Designing a minibinder against UgpC

The target is the bacterial sn-glycerol-3-phosphate import ATP-binding protein UgpC.

Target sequence: MTMADRIVIMKDGFVQQIGSPKEVYDTPVNVFVAGFIGSPAMNFFNVTLQDGVITNGEGLKLSLPAGKRKVLEERGYNGKELIFGIRPEDIQSEQIVLDTNPSWAVKAEVVVSELLGAETMLYSKVGGTEFISRVDARDFHSPGEIIDLAFNMSKSHFFDKQSQDVIAIP

Starting minibinder: GDEEKRLKKAFEQFFRVIREILREEDEDVSELSFYFVERDGYFFSFVSFDTDGNLVIRVTFFIDKHGDFIFIVILKNVSRSH

The predicted pose of the binder on its target:
């Protein structure tokens, strides 16, 4: 797949999204596209937004960047449920990332680690919600281990809970 | 039955959309032929070539868990003639 290629996603005869691979990958228009484009699929969390903080009520608690907070509040999402999305490559285990970005830290239990060449697919959970991070092969962790993972909130995606359409943030 | 009609309509719309996109790129779409390439479980892949034999379209079709007809289409960079 090259930068000049175009992707068309259709559902029941209706176009969902048309764009370059980068556009569709970076700005998927809904949960369906976001979960389908990319390998592994984007992680999704059901969260409530309250005063710039999202939480799933079972250990995921993250502050929004100011710009994303502003847009979400302007569109009426304060105090509401929504879907938080983040790609596996945007969840990191490196200590330097955690040290420089302490607000991105989430404590998670490792379910399994799969070494795949130069990368490790780290399957983790927060409460009952499982998710995948794609980390450096040297960041291998044992099942049952409790670790801090850095959720890069500058790469966060948000979707309306009812329609599952993306909440576009410039 | 009704599902066959839905499937036929979904494919008709797929061809209509693809032809419209290709016409906007000044490509001749009058004789598109699709060739089955691969089945991976419930995923079916088809390809189409231009008159010079270059791959120009790759389509993955499947029915999702809700019964929706899904097409993932890659339109390869169509080269300009010199």
């Amino acid at each position: 797949m090259t930068m000049a290629d175009r992707i068309v996603i259709m559902k029941d005869g209706f176009v969902q999204q048309i764009g370059s691979p980068k556009e569709v990958y970076d700005t998927p228009v809904n949960v369906f596209v976001a979960g389908f484009i990319g390998s592994p699929a984007m992680n999704f969390f059901n969260v409530t937004l309250q005063d710039g903080v999202i939480t799933n009520g079972e250990g995921l608690k993250l502050s929004l960047p100011a710009g994303k907070r502003k847009v979400l509040e302007e569109r009426g999402y304060n105090g509401k449920e929504l879907i938080f999305g983040i790609r596996p490559e945007d969840i990191q285990s490196e200590q330097i990332v955690l040290d420089t970005n302490p607000s991105w830290a989430v404590k998670a239990e490792v379910v399994v680690s799969e070494l795949l060449g130069a990368e490790t697919m780290l399957y983790s959970k927060v409460g009952g919600t499982e998710f995948i991070s794609r980390v450096d092969a040297r960041d291998f962790h044992s099942p049952g281990e409790i670790i801090d993972l850095a959720f890069n909130m500058s790469k966060s995606h948000f979707f309306d809970k009812q329609s599952q359409d993306v909440i576009a943030i410039p | 039955g009704d599902e066959e009609k839905r499937l036929k309509k979904a494919f008709e719309q797929f061809f209509r959309v693809i032809r419209e996109i290709l016409r906007e790129e000044d490509e001749d779409v009058s004789e598109l032929s699709f060739y089955f390439v691969e089945r991976d479980g419930y995923f079916f892949s088809f390809v189409s070539f231009d008159t010079d034999g270059n791959l120009v379209i790759r389509v993955t079709f499947f029915i999702d868990k809700h019964g929706d007809f899904i097409f993932i289409v890659i339109l390869k960079n169509v080269s300009r003639s010199h």

All structures and binding outcomes here are computed, not measured.

1. Q: What does I74M/L75Y do on the binder's fourth strand? A: It is predicted to destabilize the complex relative to the start. Ile74 rests against target Met1 and Asp5, whereas methionine meets Ala4. Tyr75 keeps leucine's contacts with target Arg6 and adds a backbone hydrogen bond to Asp5, but gives up Val8. Binder Lys76 also loses its salt bridge, and Ile72 and Asn77 lose packing, which may together outweigh the new bond.

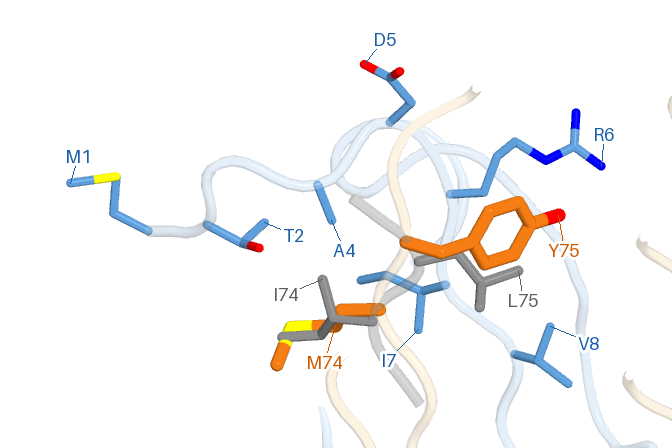
I74M/L75Y near target Met1, Ala4, Asp5, Arg6 and Val8, with old side chains gray, new ones orange and target residues blue. The close-ups each come from a single predicted structure, whose polar contacts are dashed; a bond that most other predictions lack is treated as absent in the text.

2. Q: How does D68N/F69R fare, earlier on the same strand? A: It comes out far behind the start in the prediction. Originally, Asp68 forms a salt bridge with target Lys11 while lying near the like-charged Asp12, and Phe69 hydrogen-bonds to that aspartate through its backbone. The variant has no reliable placement. Losing the salt bridge may cost more than easing the repulsion gains, though Arg69 could also be responsible.

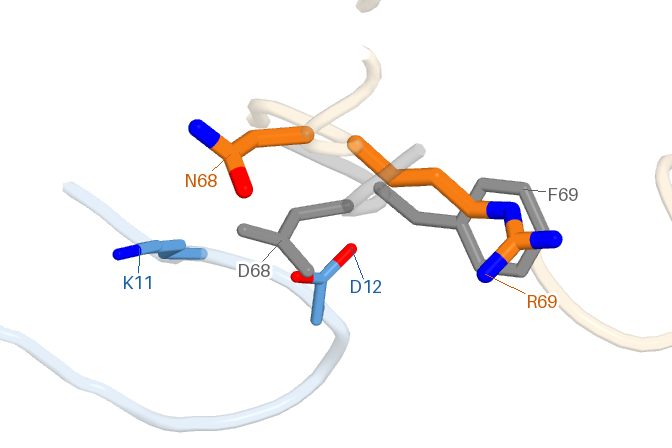
D68N/F69R with target Lys11 and Asp12.

3. Q: What happens with F14S/L75I? A: The pair is predicted to destabilize the complex greatly, leaving the binding mode uncertain. In the start, Phe14 on the binder's first helix lies against target Met10, and Leu75 against target Arg6 and Val8. Small, polar serine is a poor substitute for a ring covering methionine, making it the likelier culprit.

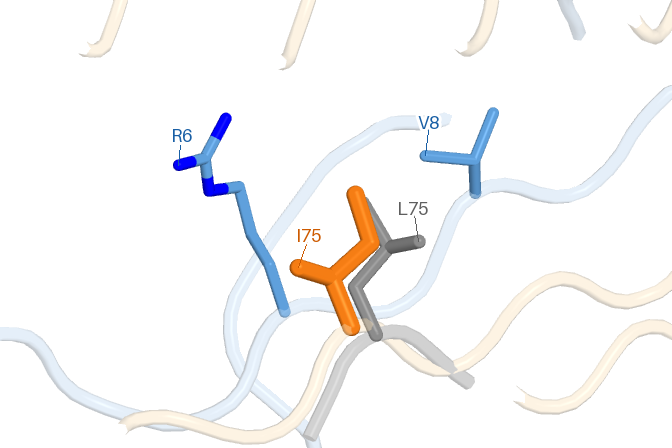
L75I beside target Arg6 and Val8.

4. Q: What about K76A/N77I, in the loop after the fourth strand? A: This design falls far behind the start in the prediction and cannot be placed with confidence. Lys76 originally forms a salt bridge with target Asp5, and Asn77 touches target Ala4. Nonpolar side chains may suit this acidic spot poorly, but their separate effects are unknown.

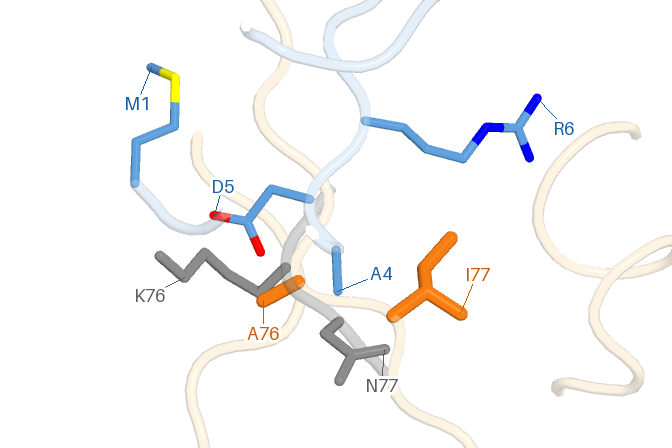
K76A/N77I laid onto the earlier design's pose, near target Met1, Ala4, Asp5 and Arg6.

5. Q: How does F11I/I70V compare with the start? A: The prediction is about level, so the start remains the running best. Position 11, on the first helix, has no consistent target contact with either side chain. On the fourth strand, the shorter Val70 keeps target Phe32 but lets go of Lys11, while binder Ile72 loses target Ile9, apparently at little net cost.

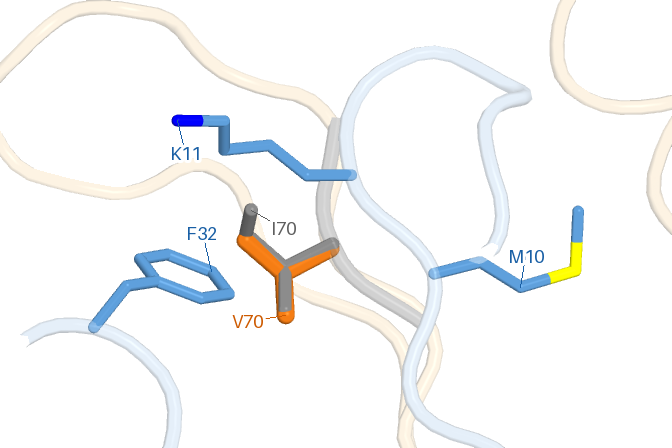
I70V among target Met10, Lys11 and Phe32.

6. Q: What is the effect of F14H/F43L? A: A large destabilization is predicted, with no dependable bound arrangement. Phe43, on the binder's second strand, has no lasting target contact, while binder Phe14 covers target Met10. Histidine keeps a ring but is more polar, which may suit methionine less well. Leu43 could also disturb the binder's own fold.

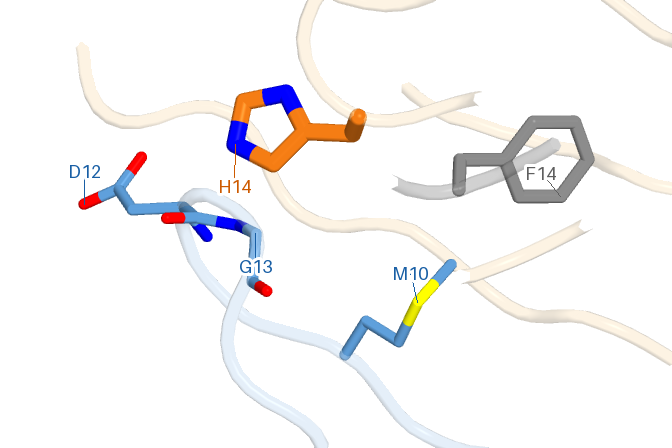
F14H near target Met10, Asp12 and Gly13.

7. Q: What happens when two earlier replacements meet in I70V/L75I? A: They are predicted to stabilize the complex, and both carry forward in the new running best. Val70 keeps target Phe32 and releases Lys11. Ile75 retains the backbone hydrogen bond with target Arg6 but sheds leucine's packing against Arg6 and Val8. Binder Asp68 and Ile74 lose some packing too, so the contacts do not explain the gain. The result does support suspecting serine in design 3.

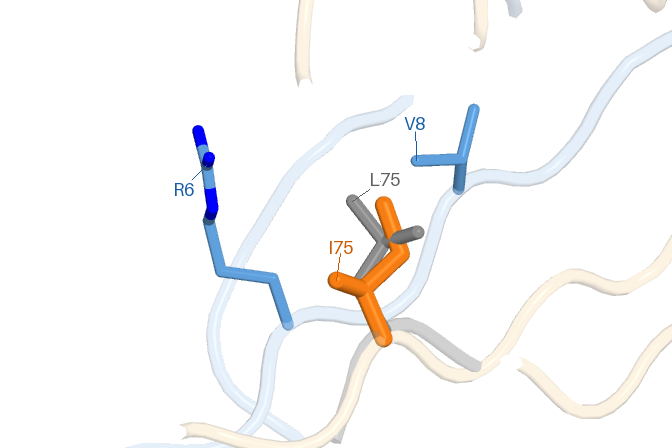
L75I with target Arg6 and Val8.

8. Q: Where does F69H/V78F land against this running best? A: It comes out about even in the prediction and is not kept. His69 makes the same backbone hydrogen bonds to target Asp12 as phenylalanine, suggesting that the main chain matters most here. In the loop, Phe78 only grazes target Met3, where valine had no regular contact. Binder Arg6 loses its salt bridge to target Asp12.

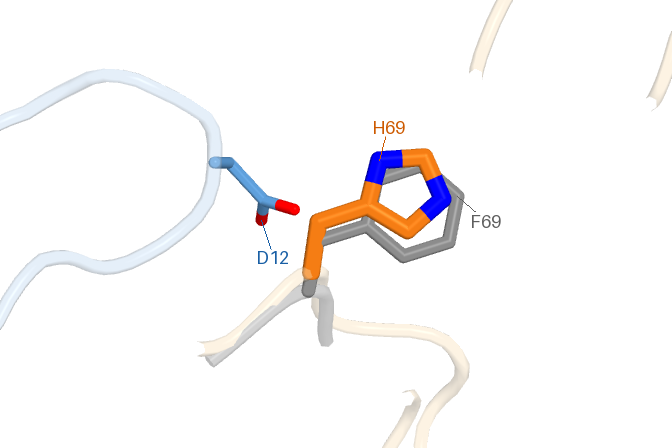
F69H beside target Asp12.

9. Q: How does F14N/K76I perform? A: It is predicted to destabilize the complex severely, and its position on the target is unresolved. The replacements remove both the ring against target Met10 and the positive charge paired with target Asp5. Either loss could matter, since both positions were also changed in earlier designs that fell far behind.

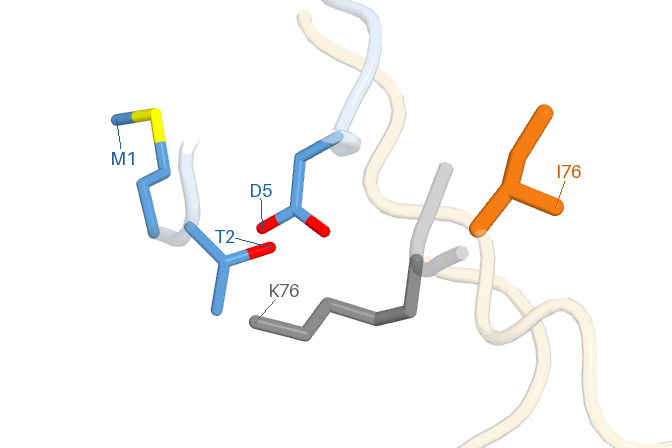
K76I laid onto the earlier design's pose, near target Met1, Thr2 and Asp5.

10. Q: What comes of F69H/K76R? A: Predicted stability is essentially unchanged, and the running best stays. His69 again preserves the backbone bonds to target Asp12. Arg76 still lies against target Asp5 but lacks lysine's salt bridge, while binder Ile21 gains contact with target Arg6. That bridge therefore seems dispensable, at least when the positive charge remains.

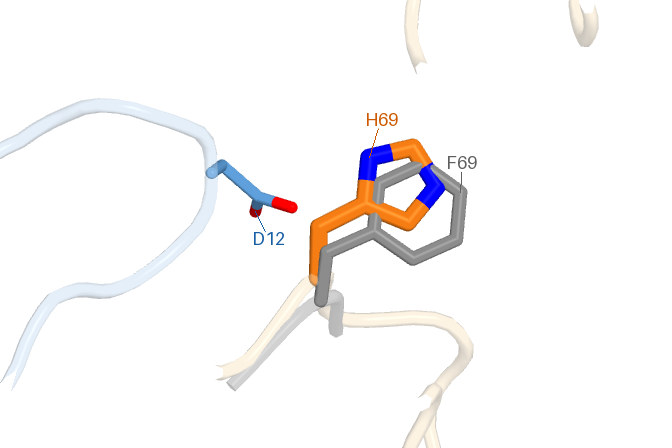
F69H with target Asp12.

11. Q: What does V70A/I74F do to the fourth strand? A: The design comes out far behind in the prediction, and the binder shifts. Position 70 moves from target Phe32 to Ile9 and Phe36, and position 74 from target Met1 to Met3 and Asp5. Binder Asp68 and Phe69 gain contacts, but the first helix loses its salt bridge to target Asp12 and its packing against Gly13 and Met10. Shrinking one side chain while enlarging another may reseat the strand at the helix's expense.

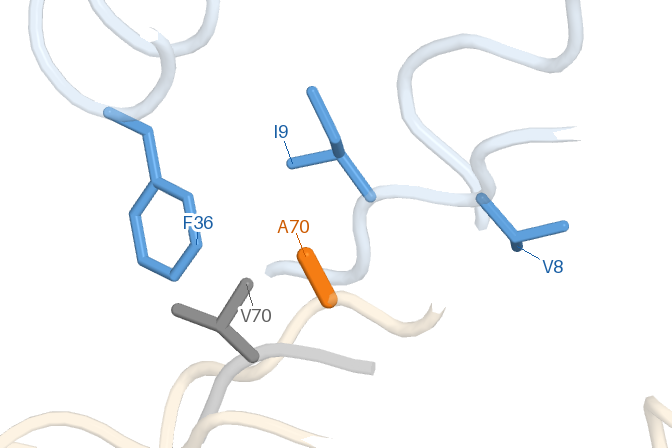
V70A near target Val8, Ile9 and Phe36, with the old binder laid onto the new pose.

12. Q: How does Q13R/S81H fare? A: It comes out ahead in the prediction, and both replacements join the running best. On the first helix, Gln13 touches only target Gly13. Arginine keeps that contact, reaches the target's Phe14 and hydrogen-bonds to the backbone of target Asp12. Loop position 81 has no steady partner before or after. Arginine's length and hydrogen-bond donors offer a plausible explanation, although it is never tested alone.

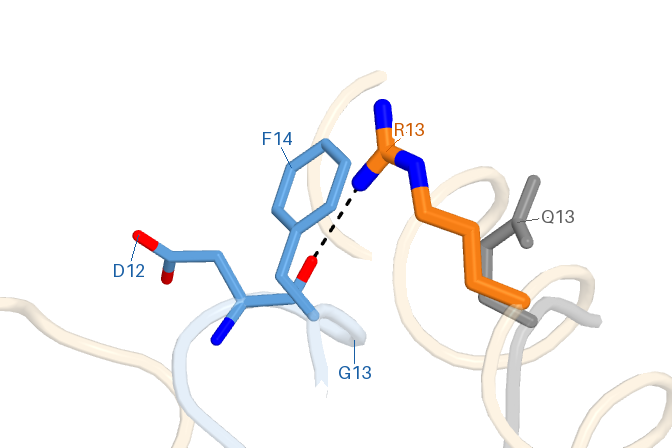
Q13R with target Asp12, Gly13 and Phe14.

13. Q: What follows from D64V/I74Q? A: The complex is predicted to be much less stable, with no trustworthy placement of the binder. In the running best, Asp64 on the third strand leans on target Phe36, while Ile74 only brushes target Asp5, Arg6 and Ile7. These modest contacts hardly explain such a drop. Glutamine may support the strand less well than isoleucine, or valine may upset the structure around position 64.

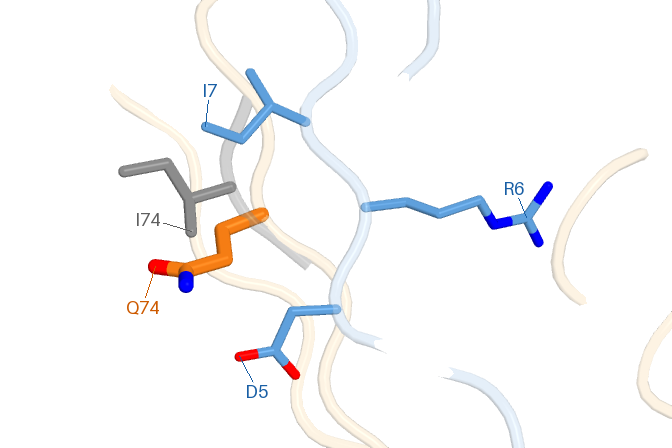
I74Q near target Asp5, Arg6 and Ile7.

14. Q: Where does V17T/V73I end up? A: It roughly ties the running best in the prediction and is set aside. On the first helix, Thr17 keeps valine's contact with target Met10 but loses Val15. On the fourth strand, Ile73 preserves the backbone bond and packing with target Val8 and also reaches Met10. The added nonpolar contact may offset the lost one.

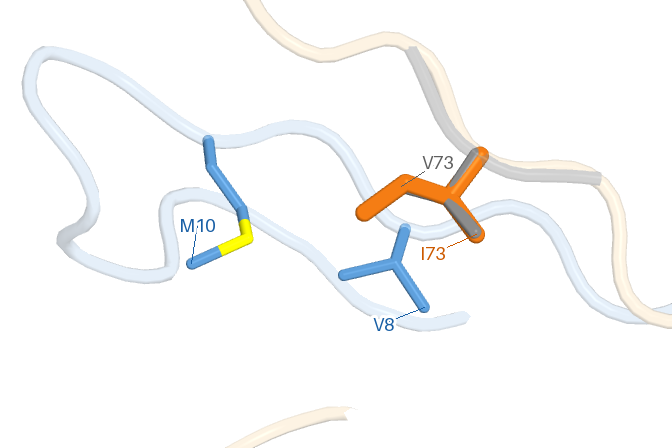
V73I beside target Val8 and Met10.

15. Q: What is the result of E25Q/K76R? A: The prediction hardly moves, and neither replacement is kept. On the first helix, Glu25's salt bridge to target Arg6 becomes a hydrogen bond from glutamine. Arg76 merely skims target Asp5, where lysine formed a salt bridge. Similar polar side chains appear to be acceptable at both sites.

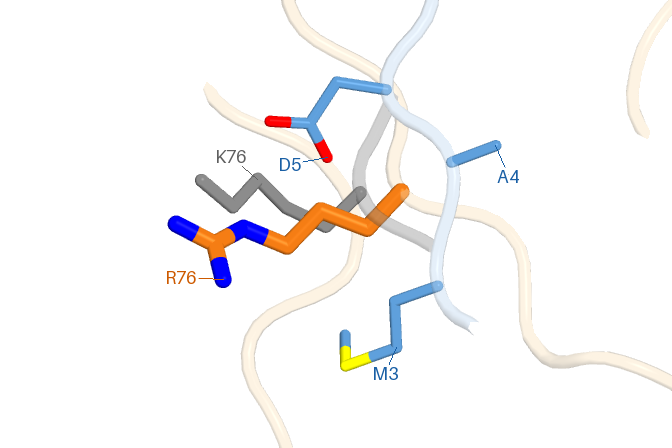
K76R near target Met3, Ala4 and Asp5.

The overall best is design 12, which carries Q13R/I70V/L75I/S81H. It comes out far ahead of the start in the prediction, with a confidently modelled interface.

Final sequence: GDEEKRLKKAFERFFRVIREILREEDEDVSELSFYFVERDGYFFSFVSFDTDGNLVIRVTFFIDKHGDFVFIVIIKNVSRHH

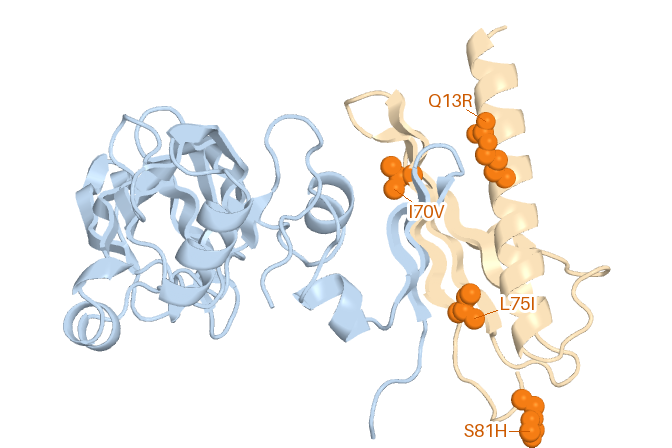
The final complex, with the target pale blue, the binder pale orange and the Q13R/I70V/L75I/S81H side chains as orange spheres.

The predictions favor a binder strand that pairs with the target's backbone, with binder positions 69, 71, 73 and 75 bonded to target Asp12, Met10, Val8 and Arg6, respectively. Position 69 accepts phenylalanine or histidine, while nonpolar Phe71, Ile72 and Val73 cover target Met10, Ile9 and Val8. Valine at 70 and isoleucine at 75 are favored together, and Val70 joins binder Phe62, Asp64 and Asp68 around the target's Phe32 and Phe36.

On the binder's first helix, the predictions favor arginine at 13, tested alongside His81, and a hydrophobic ring at 14 over target Met10. Binder position 25 takes glutamate or glutamine opposite target Arg6, and position 76 takes lysine or arginine near target Asp5. The changes to avoid, each seen only in paired replacements, are polar residues at 14, nonpolar ones at 76, replacing Asp64, Asp68 or Ile74, and shrinking 70 to alanine while enlarging 74.